Reshaping a nanobody against a Rop-like protein

The surface this nanobody covers is made of helices. Hydrophobic side chains lie along them, with histidines at one end of the patch and charged residues, mostly lysines, toward the other. It belongs to a Rop-like protein from Verrucomicrobiota, and the sequence here may be just one domain of that protein. Every structure and binding effect below is computed, and nothing has been measured.

Target sequence: MDRPAAIAQIREAAKNIALQFMKIHPALPGLNDAETMGDCIKALHEMTVQIEIIKKKVGKLERQDDSTIL

Starting nanobody (VHH): EVQLLESGGGLVQAGDSLRLSCAASGRSISDYAMGWFRQAPGKEREFVAAIDSDGDVTYYADSVKGRFTISRDNAKNTVYLQMNSLKPEDTAIYYCAAAKYFLLFLDGNLDAMDYWGQGTQVTVSS

Backbone model:
């Protein structure tokens, strides 16, 4: 797998992960336990930040490759 | 610092379409999730739609799903809201907002937005 294909695969996977977070978030009020819901919301935010970091890192690498191609 | 300016509002009849634009200046919105809120007279500001920084993930309030489409053009530093099949209930001031990531729009916490636009009026007559 070359680098452009790897970047595309990582970005697609990151999108799919974000879509799953959107399924978790609306279900949390149904737990009917404020402490658990709050803890899960914090965890969702932390995971979202990490996914955005992955997307930014591969995007930076892609831009570097584009600027070195002749 | 980002400055957001909405445009494209106006007076239309029920069933009509409008496209709102949110032009950003100061810096690129490519690192921000973007969204639209609206506030009808005498009501609280409510979420309408959001789009992530890449444009890959969108989320809509149930009341507009299927009728409104959010999009973005990062090269033009602009976010759009295509509003079709407008109803009198859609009458409101529409606000553009920016946040660090898309999940903040789902929380319903208006204070989590980093930037707000000044708003554009949409009026839908019956």

Residues are numbered sequentially along each chain, without an antibody numbering scheme. In the starting model, the binder's CDR2 loop forms salt bridges from D52 and D54 to the target's K55, while its V57 and Y59 rest on the target's M22. CDR3 covers the area around the target's H25 and H45. Each variant is compared with the baseline, the best design up to that point. All changes are in the binder.

1. Y101K, L104M and L106E together are predicted to be very harmful. In the baseline, Y101 lies against the target's H45, T48 and V49 and hydrogen bonds to H45, L104 touches H45, and L106 touches H25. The variant has no reliable pose, so its new contacts are unknown. Putting charges in place of two side chains that pack on the target may be costly, but the three changes cannot be separated. The starting design remains the baseline.

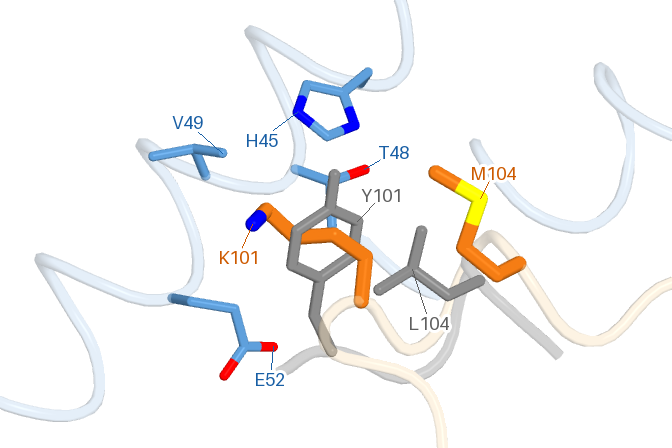
Y101K and L104M near the target's H45, T48, V49 and E52, with old side chains in gray, new ones in orange and target residues in blue. Throughout, dashed lines are the polar contacts of just the one model drawn; some don't hold up in repeat predictions, and the text doesn't count them.

2. With Y59W, Y101M and L104P, computed binding goes down. The original residues cover the target's M22 (Y59), the H45, T48 and V49 patch (Y101), and H45 (L104). Again the model cannot place the binder with confidence. Tryptophan needs more room than tyrosine, methionine is more flexible, and proline restricts the loop's backbone, so any of them could contribute. None is kept.

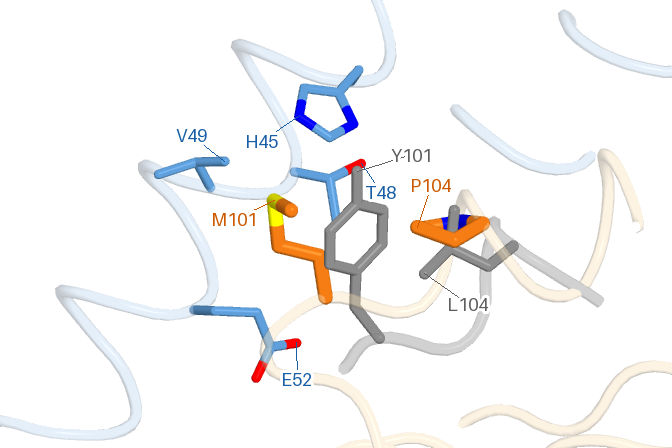
Y101M and L104P beside the target's H45, T48, V49 and E52.

3. Y101I and F102I are expected to help a great deal. I101 gives up the tyrosine's hydrogen bond but still packs against the target's H45, T48 and V49. I102 keeps the phenylalanine's contact with M22 and loses the one with A18. Elsewhere, the binder's L103 gains contact with M22 and D54 with K55, while L104 slips away from H45. Smaller, branched side chains may let the loop sit better on the helices, though neither change is tested alone. This variant becomes the baseline.

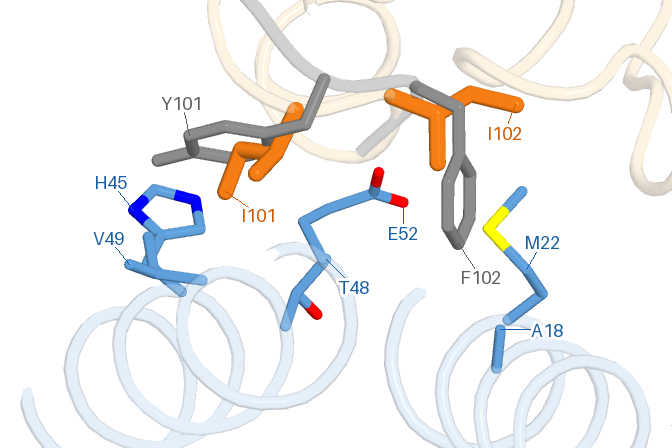
Y101I and F102I with the target's A18, M22, H45, T48, V49 and E52.

4. D107N alone is predicted to weaken binding sharply. The aspartate hydrogen bonds to both H25 and H45 of the target. Asparagine is nearly the same shape but uncharged, and it holds only H25. A new contact between the binder's L103 and the target's T48 does not make up for it. The likely lesson is that a carboxylate, which can accept hydrogen bonds on both oxygens, suits this pair of histidines better than an amide does. D107 stays.

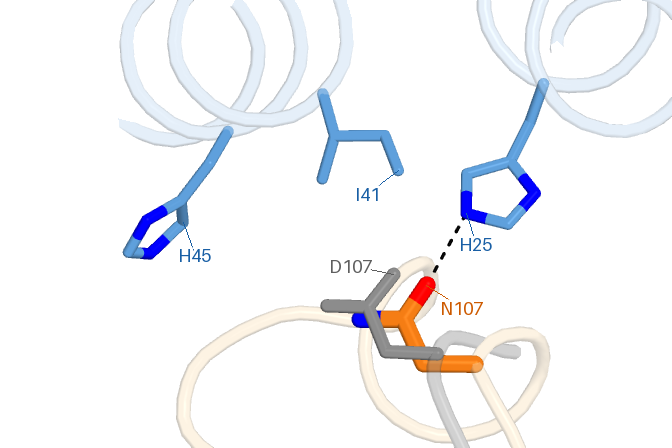
D107N among the target's H25, I41 and H45.

5. The combination of L104H, L106Q and D107T is predicted to be deleterious. H104 only grazes the target's H45, as the leucine did. Q106 keeps the packing on M22 and H25 and adds a hydrogen bond to the backbone of M22. T107 rests on H25 but bonds to neither histidine, and the binder's L103 loses M22. The missing carboxylate is a plausible cause, although these contacts do not say why the drop is smaller than with D107N. The baseline is unchanged.

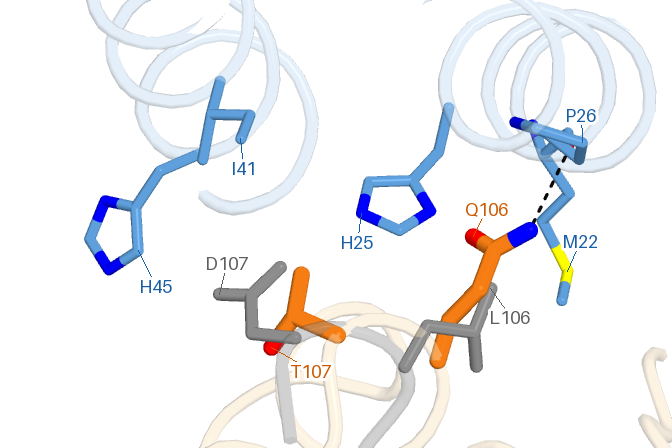
L106Q and D107T with the target's M22, H25, P26, I41 and H45.

6. L103F, L104Y and N109D are predicted to strengthen binding. L103 touched the target's M22, H25, L44 and H45. The phenylalanine gives up H45, keeps the rest and reaches F21 and T48, spreading its ring over a largely hydrophobic patch. Y104 packs on H45, which the leucine hardly reached. Position 109 has no lasting contact with the target before or after, and the binder's I102 loses its packing on M22. The two rings look like the source of the gain, but this variant cannot divide the credit. All three changes enter the baseline.

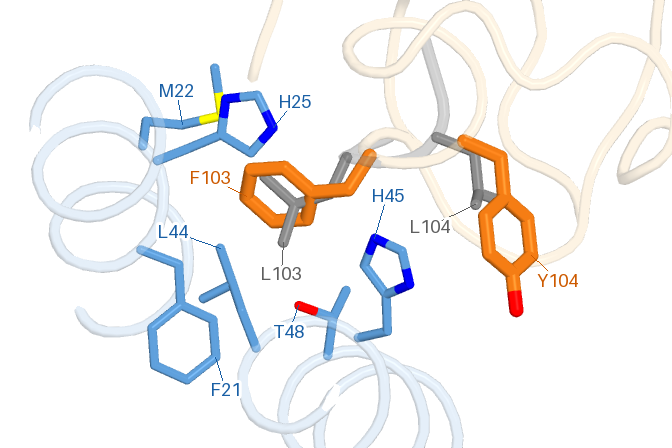
L103F and L104Y against the target's F21, M22, H25, L44, H45 and T48.

7. D107E raises computed binding. Glutamate keeps the aspartate's hydrogen bonds to the target's H25 and H45, and it also packs against H25. Its extra methylene group probably supplies some surface contact while leaving the carboxylate within reach of both histidines. As this is the only change, the gain belongs to it, and E107 is carried forward.

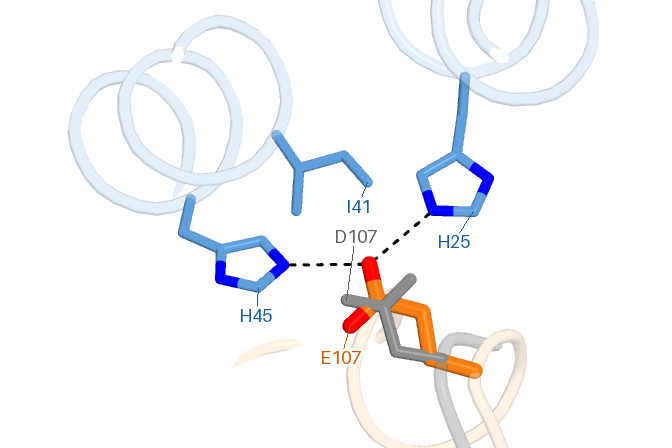
D107E among the target's H25, I41 and H45.

8. D52L, D54Y and F103H are expected to hurt badly. In the baseline, both aspartates form salt bridges with the target's K55, although D52 also sits near the like-charged E52. F103 covers the patch around F21 and L44. No dependable pose emerges for the variant. It removes both negative partners of K55 and puts a more polar ring at a hydrophobic site, and either could account for the loss. The changes are dropped.

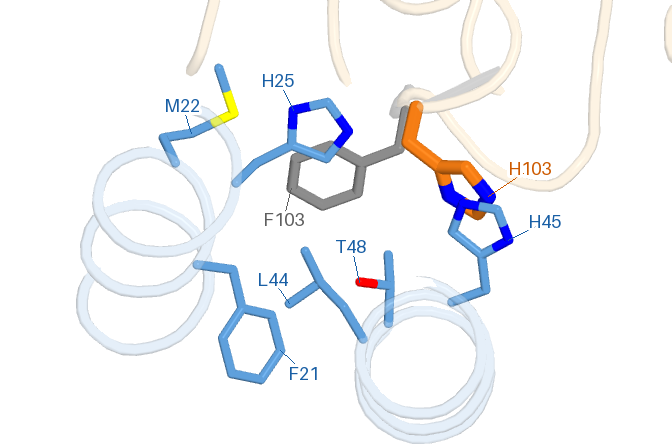
F103H, with the variant laid onto the earlier design's pose, beside the target's F21, M22, H25, L44, H45 and T48.

9. Computed binding falls steeply with D52W and F103Q. W52 packs on the target's A18, T48, E52 and K55, but cannot form the aspartate's salt bridge. Q103 touches H25, H45 and T48 and hydrogen bonds to T48, while losing F21, M22 and L44. The binder's D54 also stops packing on K55, and V57 leaves M22. The new contacts seem a poor trade for a charge pair and a well-covered hydrophobic patch, so the baseline stands.

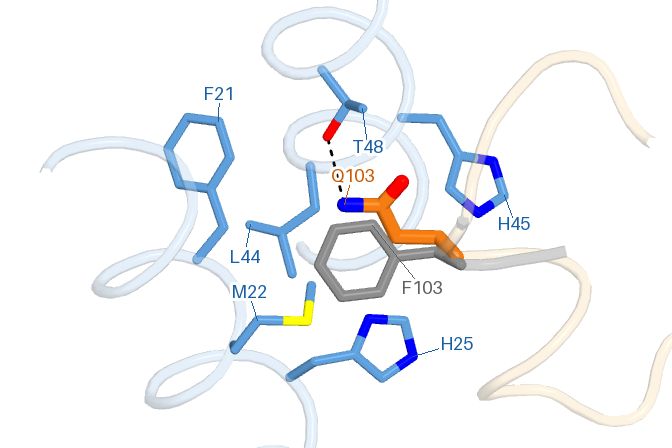
F103Q with the target's F21, M22, H25, L44, H45 and T48.

10. Y104N is predicted to be harmful. The tyrosine lies against the target's H45, whereas the shorter asparagine makes only glancing contact. This single change shows that position 104 matters to the prediction, perhaps because a ring offers the histidine a broad, flat face. Y104 is retained.

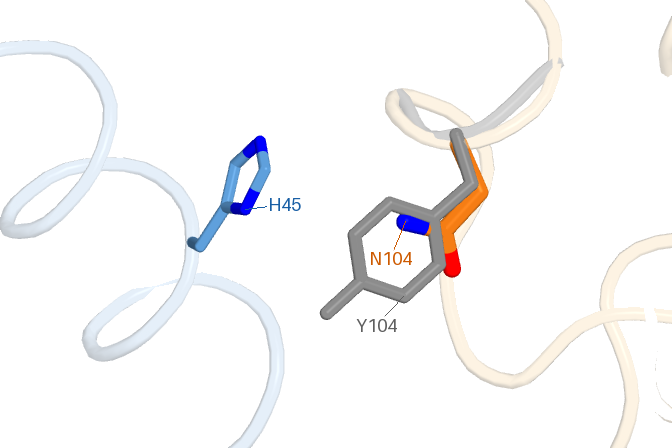
Y104N next to the target's H45.

11. I101P, I102L and Y104G are predicted to be strongly deleterious. Before the changes, I101 covers the target's H45, T48 and V49, I102 just brushes M22, and Y104 rests on H45. Afterward the binder's position is too uncertain to read contacts. Proline constrains the backbone, and glycine loosens it while removing the ring, so CDR3 may no longer hold its shape. The baseline stays as it is.

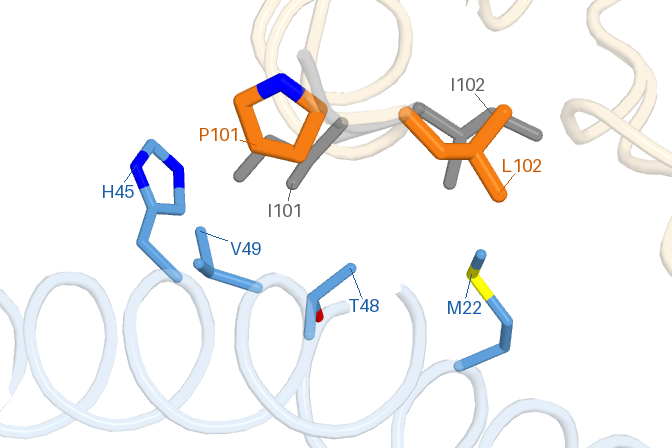
I101P and I102L near the target's M22, H45, T48 and V49.

12. S53E, I101Y and L106W are predicted to weaken binding greatly. The baseline's S53 hydrogen bonds to the target's E52 and K55, I101 sits on H45, T48 and V49, and L106 touches M22. The variant yields no trustworthy pose. A glutamate at 53 could be repelled by the target's E52, and the larger rings could crowd the interface. Tyrosine at 101 did fit in the starting design, so it cannot simply be blamed. None of these is adopted.

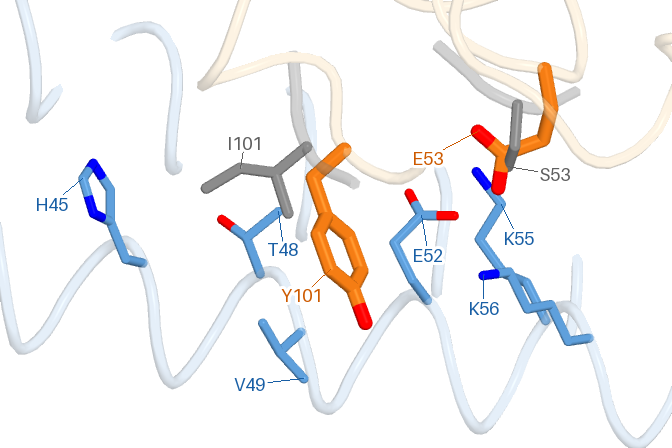
I101Y and S53E with the target's H45, T48, V49, E52, K55 and K56.

13. D31S with Y104H is predicted to be neutral. In CDR1, D31 packs on the target's K56 and forms a salt bridge with it, while serine scarcely reaches it. H104 likewise has only slight contact with H45. That salt bridge may be dispensable, unless the two changes offset each other. The contacts do not explain why histidine is tolerated here when asparagine was not, though histidine does preserve an aromatic ring. With no gain, the baseline keeps D31 and Y104.

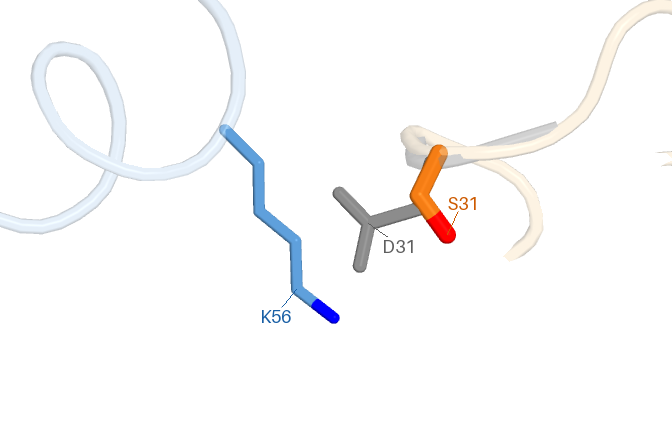
D31S beside the target's K56.

14. Y59F and E107S send computed binding far down. Y59 packs on the target's M22, and E107 links H25 and H45. The variant cannot be placed confidently. Phenylalanine lacks only the tyrosine's hydroxyl, whereas serine loses both the charge and the reach of glutamate. The earlier results at 107 make serine the likelier cause, but Y59F is never tested alone. Both are discarded.

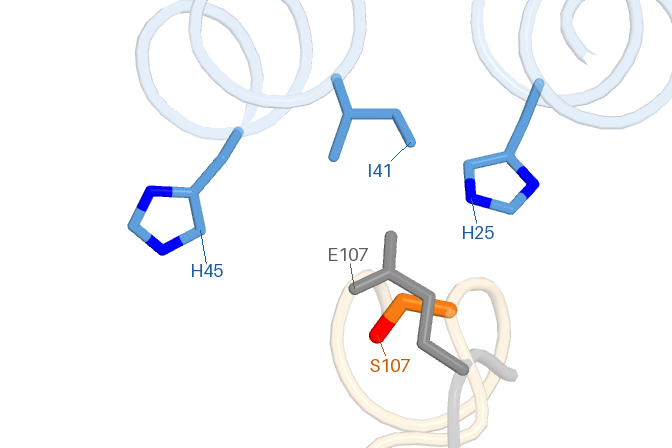
E107S among the target's H25, I41 and H45.

15. K100Y, F103H and L106M are expected to hurt severely. In the baseline, K100 hardly meets the target's E52, L106 touches M22, and F103 spans F21, M22, H25, L44 and T48. There is no convincing pose to compare with that. Each variant with a polar residue at 103 fares much worse, which suggests a need for hydrophobic bulk there, although each carries other changes too. The baseline holds.

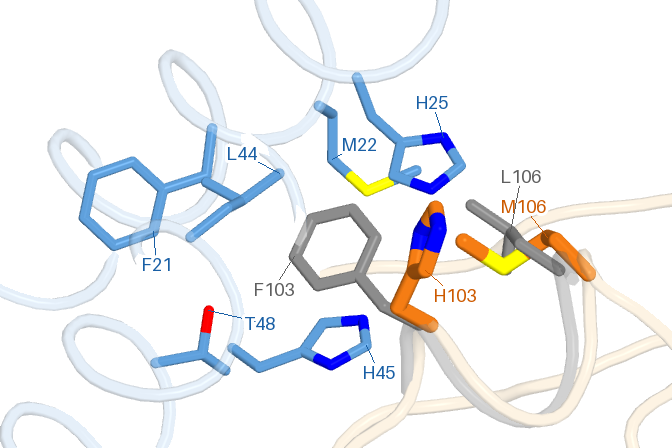
F103H and L106M, with the variant laid onto the earlier design's pose, near the target's F21, M22, H25, L44, H45 and T48.

16. D52W paired with Y104S is predicted to be highly deleterious. The tryptophan packs on the target's A18, T48 and E52, but the salt bridge from position 52 to K55 is gone. S104 makes no persistent contact where the tyrosine covered H45. As in variant 9, the binder's V57 loses M22, hinting that the bulky W52 shifts CDR2. Either change could contribute to the loss, and neither is kept.

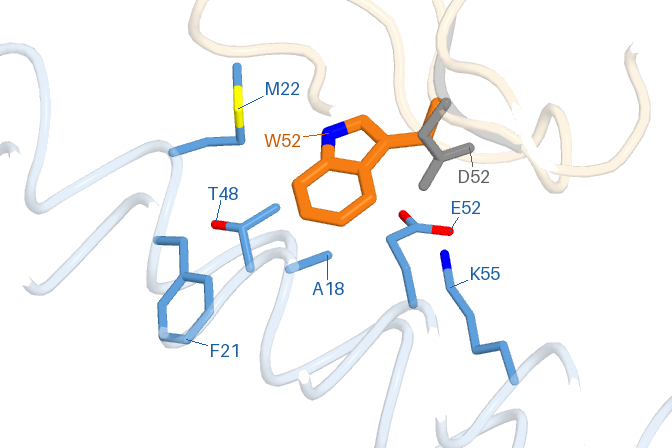
D52W with the target's A18, F21, M22, T48, E52 and K55.

The best design overall is variant 7, which carries Y101I, F102I, L103F, L104Y, D107E and N109D. Its predicted binding is far better than that of the starting nanobody, and its interface is modelled with confidence.

Final sequence: EVQLLESGGGLVQAGDSLRLSCAASGRSISDYAMGWFRQAPGKEREFVAAIDSDGDVTYYADSVKGRFTISRDNAKNTVYLQMNSLKPEDTAIYYCAAAKIIFYFLEGDLDAMDYWGQGTQVTVSS

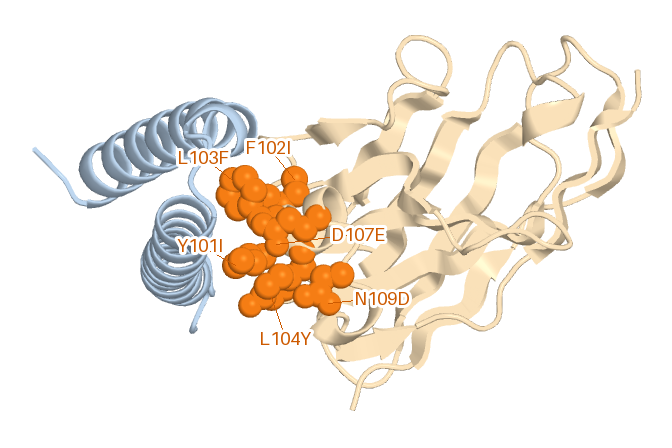
The whole final complex, with the target in pale blue, the binder in pale orange and side chains that differ from the start as orange spheres.

For this target, the predictions favor a carboxylate at binder position 107 to link the target's H25 and H45, with glutamate preferred to aspartate. This is the clearest lesson, because single changes support it. They also favor hydrophobic packing from CDR3: isoleucine at 101 on H45, T48 and V49, phenylalanine at 103 over F21, M22 and L44, and a ring such as tyrosine at 104 beside H45. The preferences at 101 and 103 rest on combined changes. I102 and D109 arrive with improvements but have little or no contact with the target in the final model.

Around that core, the favored design keeps the binder's V57, Y59 and L106 on the target's M22, D52 and D54 paired with K55, and S53 bonded to E52 and K55. The salt bridge from D31 to K56 looks less important. The predictions argue against uncharged replacements at 107 and small side chains at 104. With less certainty, they also disfavor polar residues at 103, proline within this stretch of CDR3, and trading the aspartates that face K55 for hydrophobic bulk.